Substitutions in a nanobody against a DUF1652 protein

The target is a DUF1652 domain-containing protein from Gammaproteobacteria.

Target sequence: MPKDLSAQEAAGIIESAFVPLRCVAEPWDNDYRIRFRIFDSNDKPMLRMDAVLRPTFQDAKSLEFLLNQVRGRVARKGIELAPWSLPSRPDPAAA

Starting nanobody, numbered sequentially along the chain: EVQLVESGGGVVQPGGSLRLSCVASRIIISLRNMAWYRQTPGNQRDWLATITSPGLLFYADSVKGRFTVSRDNAKNTVYLQMNSLRPEDTALYYCRDLKNNYWGQGTLVTVSS

This is the structural model for those sequences.
């Protein structure tokens, strides 16, 4: 069953999409926007997205499409990313 | 404030196994992308493995098939199971919370006869 991702869930998914590179994603604007940065292997910023809007990030398919486009931009800089696809579901709450 | 404490390092013979632990405080590891790195003297830290918040696992080619990253959410702990250890695996091993750019203090692994 599809469901809307929260800004926190979407930020976590964004951060997972660029392994082995570090990515930091932060919701802002009352959770209507997410901004994120990707860092190179020396922890220098290499790519920034200022605003992923809620209609995009709350929908898993839209988010996956966006992230695959951003992964393409990173790869064109000569960086090899681990294979990635959108997780079917966040890890369930387990004790 | 956030603390990551690695443990489980030691001296082992080639072909041996070790399990490293990384206990976290003030973060919930199941909500974070956590990674293991290692460092030899005079070199930068090398990425080894990542476990993402959703539970996806990624490995560097140099350790794939020998090392396994896992976590125990109830103990707020990330593990690195290291099998078939080689002398070149000798290093200081770190865990890292990728969100906060936070490193642990490291645990030393020495693989020698």
């Amino acid at each position: 069953m599809p469901k809307d991702l929260s800004a926190q869930e979407a930020a976590g998914i964004i951060e997972s999409a660029f392994v082995p590179l570090r990515c930091v994603a932060e919701p802002w604007d009352n959770d209507y926007r997410i901004r994120f940065r990707i860092f190179d292997s020396n922890d220098k910023p290499m790519l920034r997205m200022d605003a992923v809007l809620r209609p995009t990030f709350q929908d898993a398919k839209s988010l996956e499409f966006l992230l695959n486009q951003v992964r393409g931009r990173v790869a064109r800089k000569g960086i090899e990313l681990a294979p990635w696809s959108l997780p079917s579901r966040p890890d369930p709450a387990a004790a | 404030e956030v603390q990551l404490v690695e443990s489980g390092g030691g001296v082992v013979q080639p072909g041996g196994s070790l399990r490293l632990s990384c206990v976290a405080s003030r973060i919930i590891i199941s909500l974070r992308n956590m990674a293991w790195y290692r460092q030899t003297p005079g070199n930068q830290r090398d990425w080894l493995a990542t476990i993402t918040s959703p539970g996806l696992l990624f490995y560097a080619d140099s350790v794939k098939g020998r090392f396994t990253v896992s976590r125990d959410n109830a103990k707020n702990t990330v593990y690195l199971q290291m099998n078939s250890l080689r002398p070149e695996d000798t290093a200081l091993y770190y865990c890292r919370d990728l969100k906060n750019n936070y490193w642990g203090q490291g645990t030393l692994v020495t693989v020698s006869s």

All structures and binding effects described here are computed predictions, not measurements.

With the starting nanobody as the reference, what follows from changing Asn33 to Asp, Thr52 to Val and Leu98 to Asn? Asn33 hydrogen-bonds to the backbone of target Glu15, while Thr52 and Leu98 touch target Ser16 and Arg22, respectively.

Prediction: Computed binding goes down, and no reliable pose emerges. Asp33 may be repelled by target Glu15, but the three effects cannot be separated.

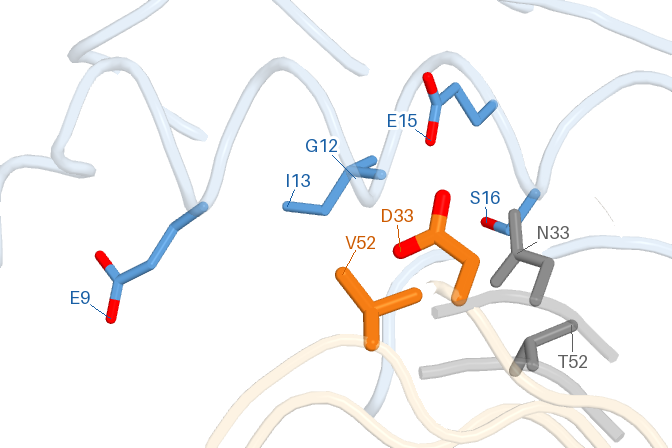
Asn33 to Asp and Thr52 to Val near target Glu15 and Ser16, with old side chains gray, new ones orange and target residues blue. These views use one predicted model apiece and draw its polar contacts as dashes; the description keeps to bonds found in a majority of the models.

What does Ser53 to Tyr do in CDR2, where the serine has no lasting target contact?

Prediction: The design scores above the reference and replaces it. Tyr53 lies against target Glu9 and Gly12, probably because glycine leaves room on the helix for a broad ring. Binder Asn101 gains a hydrogen bond to target Asp43, while binder Gln44 loses one to target Asn42.

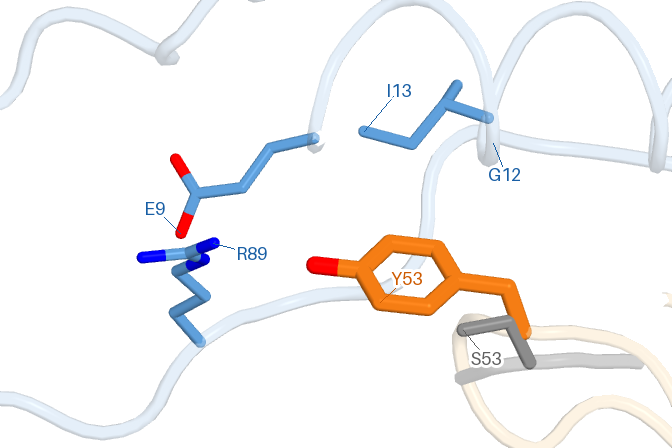
Ser53 to Tyr beside target Glu9 and Gly12.

What happens with Tyr53 to Gly, given that the ring rests on target Glu9 and Gly12?

Prediction: Predicted affinity falls. Gly53 makes no steady contact, and neighboring Pro54 leaves target Pro87, supporting the idea that the ring supplies useful packing.

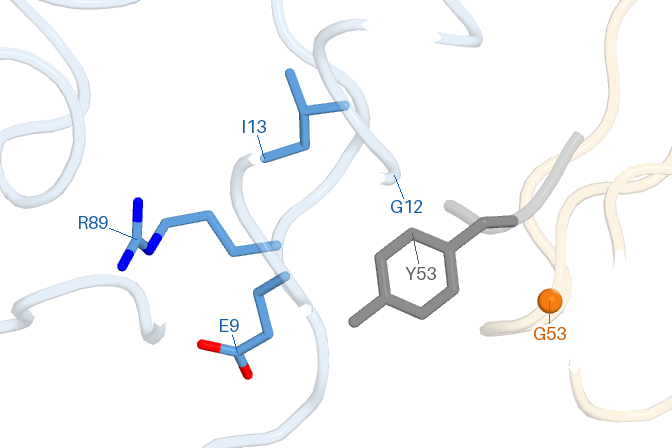
Tyr53 to Gly beside target Glu9 and Gly12.

How does Thr52 to Val fare with Tyr53 to Ser? The threonine touches target Ser16, and the tyrosine target Glu9 and Gly12.

Prediction: Computed binding goes down sharply, with no dependable pose. Ser53 merely restores the starting residue, so the size of the drop suggests an added cost from valine, which has threonine's shape without its hydroxyl.

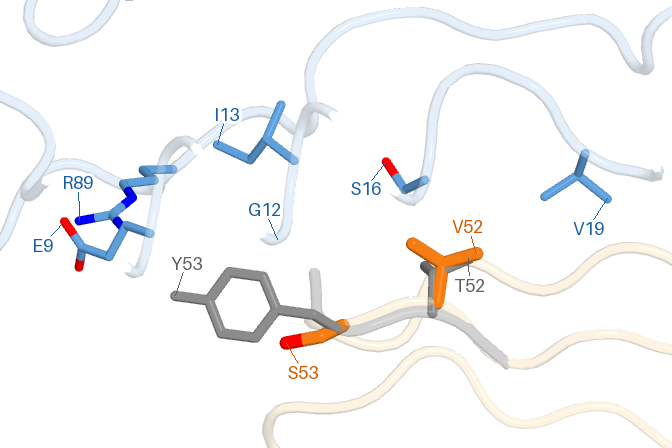
Thr52 to Val and Tyr53 to Ser, laid onto the reference pose near target Glu9, Gly12 and Ser16.

What comes of combining Ser30 to Asn, Leu56 to Ile and Phe58 to Ser? Ser30 has no steady partner, Leu56 touches target Pro87, and Phe58 covers target Val19 and Ala82.

Prediction: Predicted binding is reduced. Asn30 stays free and Ile56 meets target Trp84 and Pro87, but Ser58 only grazes the ring's former partners. Binder Asn33 also loses its hydrogen bond. These losses may outweigh the new packing.

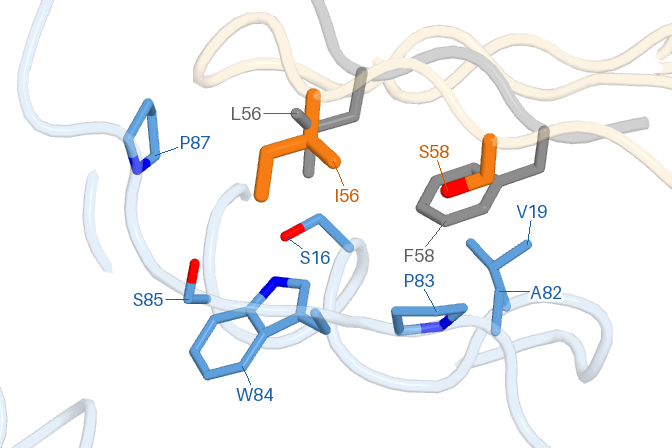
Leu56 to Ile and Phe58 to Ser near target Val19, Ala82, Trp84 and Pro87.

What do Arg96 to Asp and Lys99 to Leu do in CDR3? Arg96 forms a salt bridge with target Asp43, close to target Arg22. Lys99 pairs with target Glu15, touches target Val24 and hydrogen-bonds to the backbone of target Ala25.

Prediction: Predicted affinity decreases steeply, and the binder cannot be placed reliably. Losing the salt bridges probably costs more than any relief of repulsion from target Arg22.

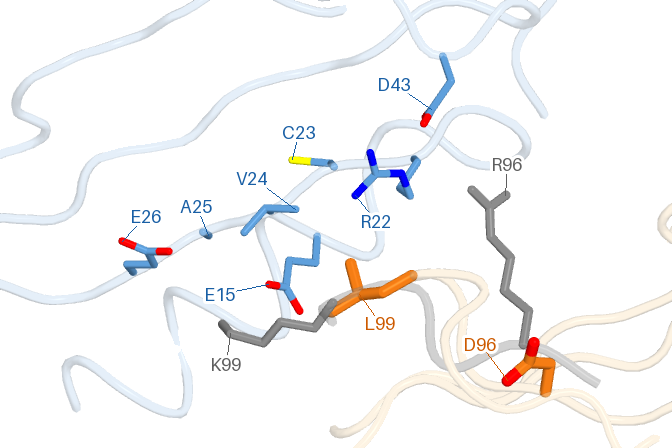
Arg96 to Asp and Lys99 to Leu near target Glu15, Arg22 and Asp43.

What is the effect of Thr50 to Leu with Tyr53 to Arg? Thr50 sits against target Val19, and Tyr53 against target Glu9 and Gly12.

Prediction: The design scores far below the reference and has no convincing pose. Leucine may crowd target Val19, or flexible arginine may replace the ring poorly despite the nearby acid.

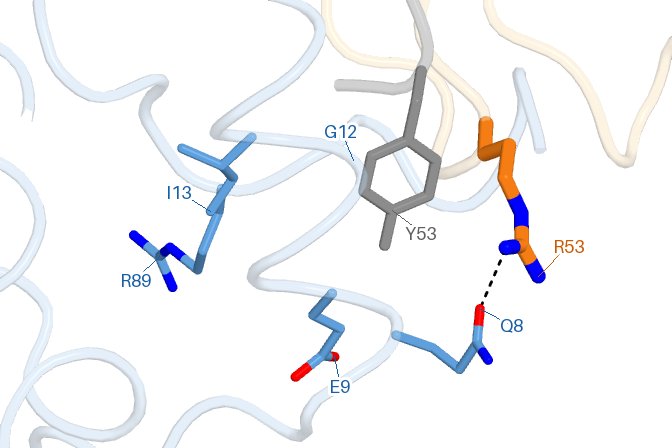
Tyr53 to Arg near target Gln8, Glu9 and Gly12.

How does Leu56 to Ile behave alone, where leucine touches target Pro87?

Prediction: Computed binding goes down. Ile56 holds no steady contact, and binder Asn101 loses its hydrogen bond to target Asp43. Branching nearer the backbone seems to fit this pose less well.

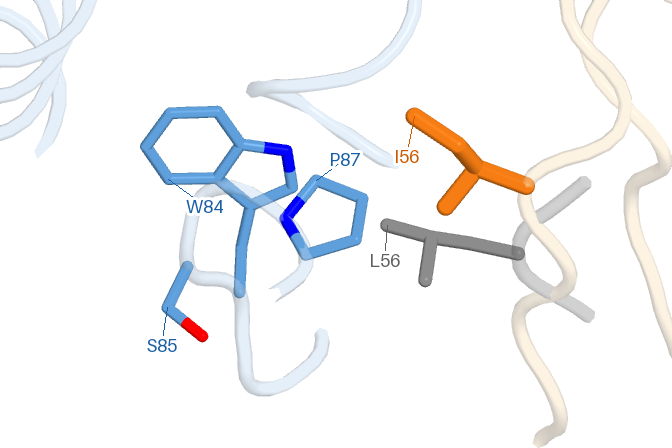
Leu56 to Ile beside target Trp84 and Pro87.

What about Tyr53 to Ile, at the contact with target Glu9 and Gly12?

Prediction: Predicted affinity decreases. Ile53 only brushes target Gly12, and binder Asn33 loses its bond to target Glu15. Hydrophobicity alone apparently cannot replace the reach and flat face of a ring.

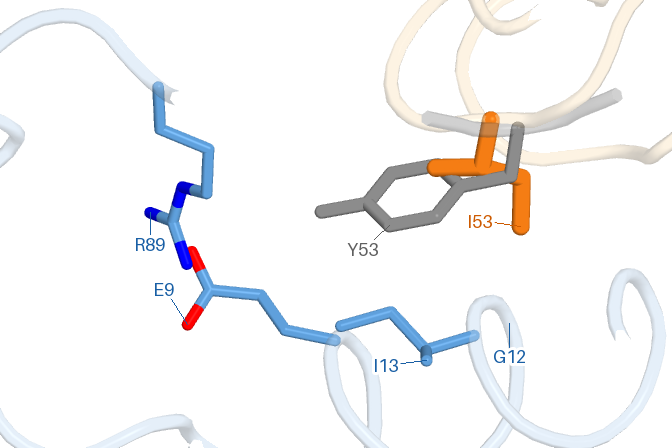
Tyr53 to Ile beside target Glu9 and Gly12.

What happens when Asn33 to Ala accompanies Leu56 to Ile and Phe58 to Ser? Asn33 touches target Glu15 and bonds to its backbone, Leu56 meets target Pro87, and Phe58 covers target Val19 and Ala82.

Prediction: Predicted affinity rises greatly, and this design becomes the reference. The pose shifts, with Ala33 skimming target Glu15, Ile56 contacting target Ile13 and Pro87, and Ser58 touching target Val19. Binder Thr52 settles against target Gly12 and Glu15 and hydrogen-bonds to the glycine's backbone, while binder Thr50, Tyr53 and Pro54 give up some packing.

The same substitutions at 56 and 58 score below the earlier reference when paired with Asn30, which points to Ala33 without strictly isolating it. Its small size may let CDR2 reseat on the helix.

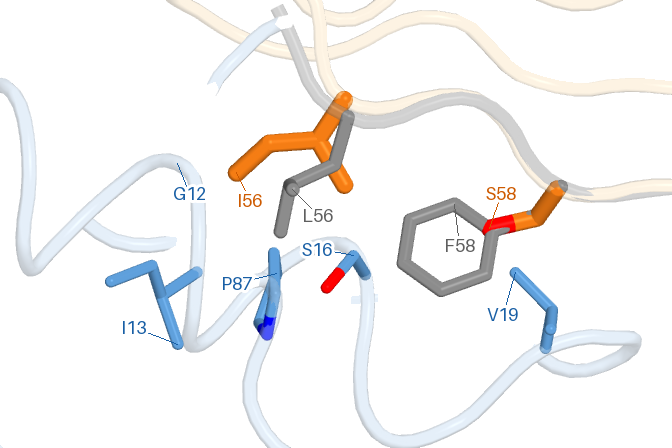
Leu56 to Ile and Phe58 to Ser near target Ile13, Val19 and Pro87, with the old binder laid onto the new pose.

What follows from Gly55 to Ser with Ile56 to Asn? Gly55 lightly touches target Pro90, and Ile56 lies against target Ile13 and Pro87.

Prediction: Predicted binding is greatly reduced. Ser55 hydrogen-bonds to target Asp91 and Tyr53 to target Glu9, but Asn56 keeps only target Pro87, and the shifted pose breaks the bond from Thr52 to target Gly12. The new polar contacts seem a poor trade for that bond and the hydrophobic packing.

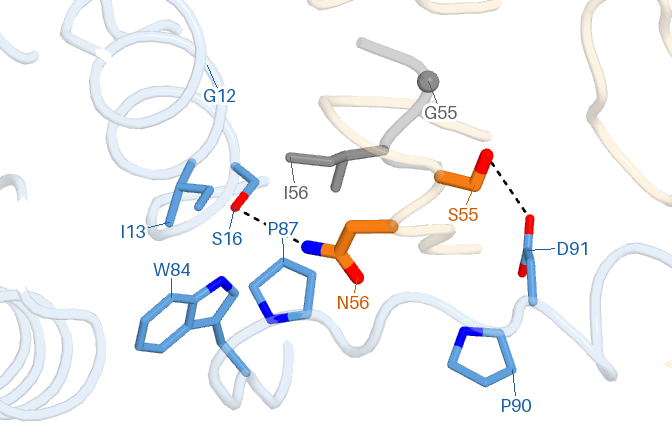
Gly55 to Ser and Ile56 to Asn near target Ile13, Pro87 and Asp91.

How do Ala33 to Ser, Ile56 to Leu and Leu98 to Gln fare together? Ala33 skims target Glu15, Ile56 touches target Ile13 and Pro87, and Leu98 holds target Arg22 through packing and a backbone hydrogen bond.

Prediction: The design scores far below the reference. Ser33 bonds to target Glu15, Leu56 meets target Ile13, Ser88 and Arg89, and Gln98 makes only glancing contacts. The binder moves, and Thr52 loses its bond to target Gly12. That loss and the looser hold on target Arg22 may both contribute.

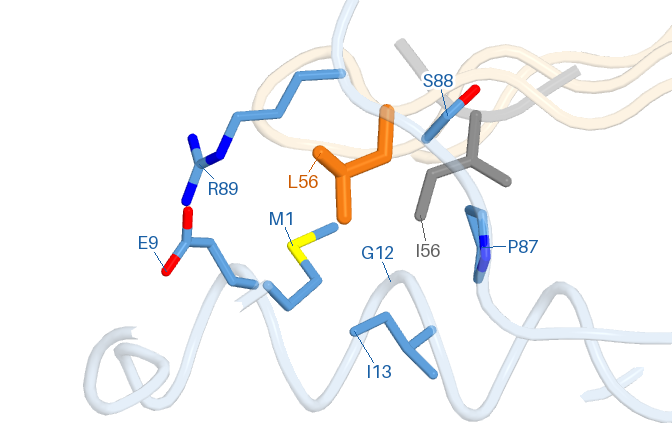
Ile56 to Leu near target Ile13, Pro87, Ser88 and Arg89.

What results from Thr52 to Asn, Gly55 to Ile and Leu98 to Ile? Thr52 bonds to target Gly12 and also touches target Glu15 and Ser16, Gly55 brushes target Pro90, and Leu98 holds target Arg22.

Prediction: Predicted affinity falls sharply, leaving no trustworthy pose. Larger side chains at 52 and 55 may not fit, though no single substitution can be blamed.

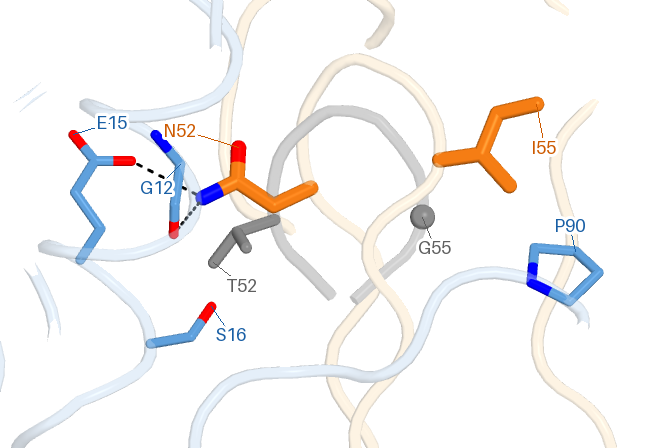
Thr52 to Asn and Gly55 to Ile near target Gly12, Ser16 and Pro90.

What do Ser30 to Asn and Arg32 to His do in CDR1, where neither old residue steadily touches the target?

Prediction: Computed binding goes up, making this the new reference. Neither new residue has a steady partner, and binder Lys99 loses packing against target Val24 and Glu26. The contacts do not explain the gain.

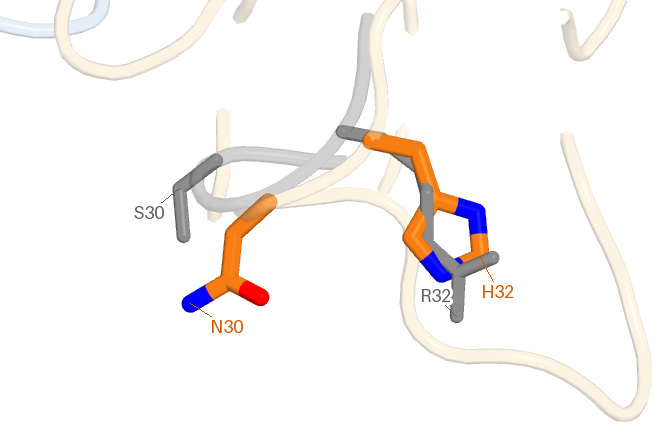
Ser30 to Asn and Arg32 to His, with no target residue near enough to draw.

What is the effect of Tyr53 to Phe, where the tyrosine now lies on target Gln8 and Glu9?

Prediction: Predicted binding is essentially unchanged, and the reference keeps Tyr53. Phe53 touches the same residues, although neighboring Pro54 leaves target Pro90. The hydroxyl appears dispensable.

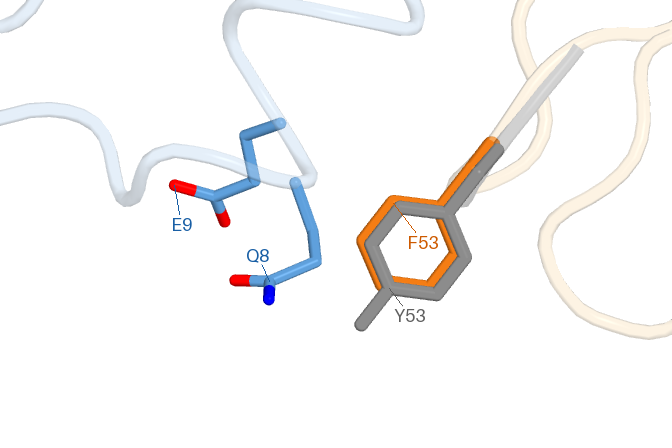
Tyr53 to Phe beside target Gln8 and Glu9.

What comes of Leu31 to Phe, Tyr53 to Asp and Leu98 to Ile? Leu31 touches target Gln8, Tyr53 covers target Gln8 and Glu9, and Leu98 holds target Arg22.

Prediction: Predicted affinity decreases greatly. In a shifted pose, Phe31 reaches target Gln8 and Glu9, Asp53 scarcely meets that glutamate, and Ile98 trades target Arg22 for Val19. Binder Thr52 loses its hydrogen bond. Repulsion between the acids and release of the arginine are both plausible causes.

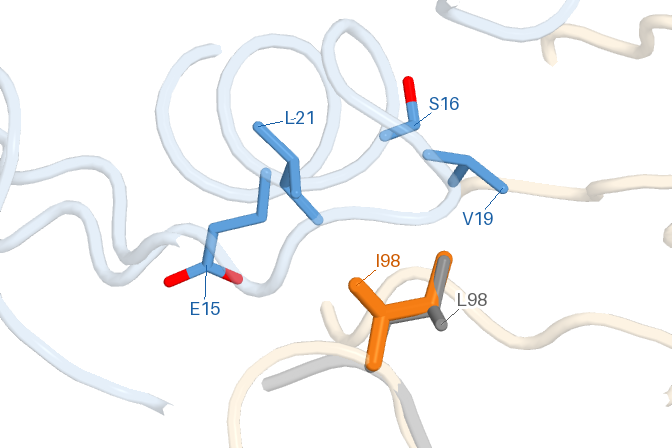
Leu98 to Ile near target Glu15 and Val19, with the old binder laid onto the new pose.

How does Thr52 to Ile fare with Tyr53 to Trp? Thr52 touches target Gly12, Glu15 and Ser16 and bonds to the glycine's backbone, while Tyr53 rests on target Gln8 and Glu9.

Prediction: The design scores below the reference. Both new residues keep the same packing partners, but isoleucine has no hydroxyl for the hydrogen bond. That is a likely cost, although the larger ring could also contribute.

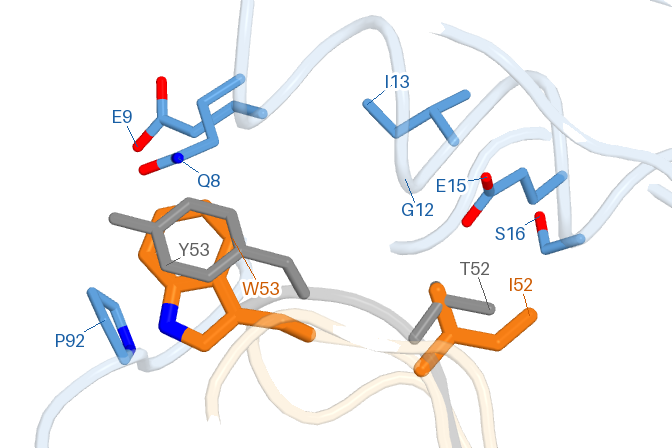
Thr52 to Ile and Tyr53 to Trp near target Gln8, Glu9, Gly12 and Ser16.

The best design overall carries Ser30 to Asn, Arg32 to His, Asn33 to Ala, Ser53 to Tyr, Leu56 to Ile and Phe58 to Ser. It scores far above the start, and its interface is predicted with confidence.

Final sequence: EVQLVESGGGVVQPGGSLRLSCVASRIIINLHAMAWYRQTPGNQRDWLATITYPGILSYADSVKGRFTVSRDNAKNTVYLQMNSLRPEDTALYYCRDLKNNYWGQGTLVTVSS

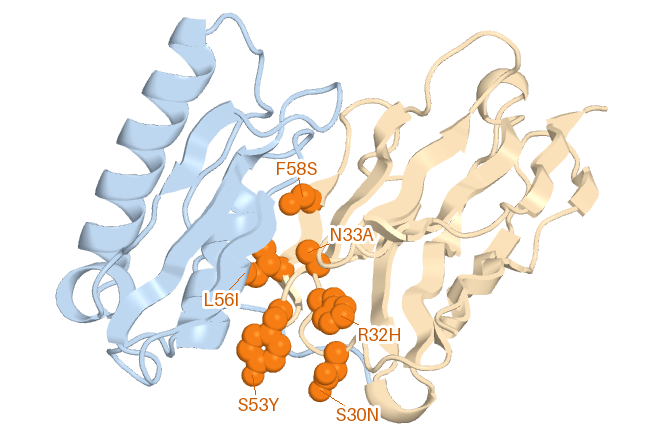
The final complex, with the target pale blue, the binder pale orange and side chains that differ from the start as orange spheres.

The predictions favor a binder whose CDR2 sits closely on the target helix from Gln8 to Ser16. Binder Thr52 supplies a compact hydrogen-bond donor for the backbone of target Gly12, and Tyr or Phe at 53 covers target Gln8 and Glu9. Small Ala33, hydrophobic Ile56 and Ser58 are favored as a set, with the isoleucine spanning target Ile13 and Pro87. Framework Trp47 covers target Val19 and Pro20, and binder Asn30 and His32 help as a pair for unclear reasons.

In CDR3, the predictions favor Leu98 against target Arg22, and positive side chains at 96 and 99, which end up paired with target Asp43 and Glu26. They disfavor designs that remove those charges, lose the ring at 53, replace Thr52, Gly55 or Leu98, or make position 56 polar, although much of this evidence comes from combined substitutions. Extra hydrogen bonds bring no predicted gain in designs that pull Thr52 away from target Gly12.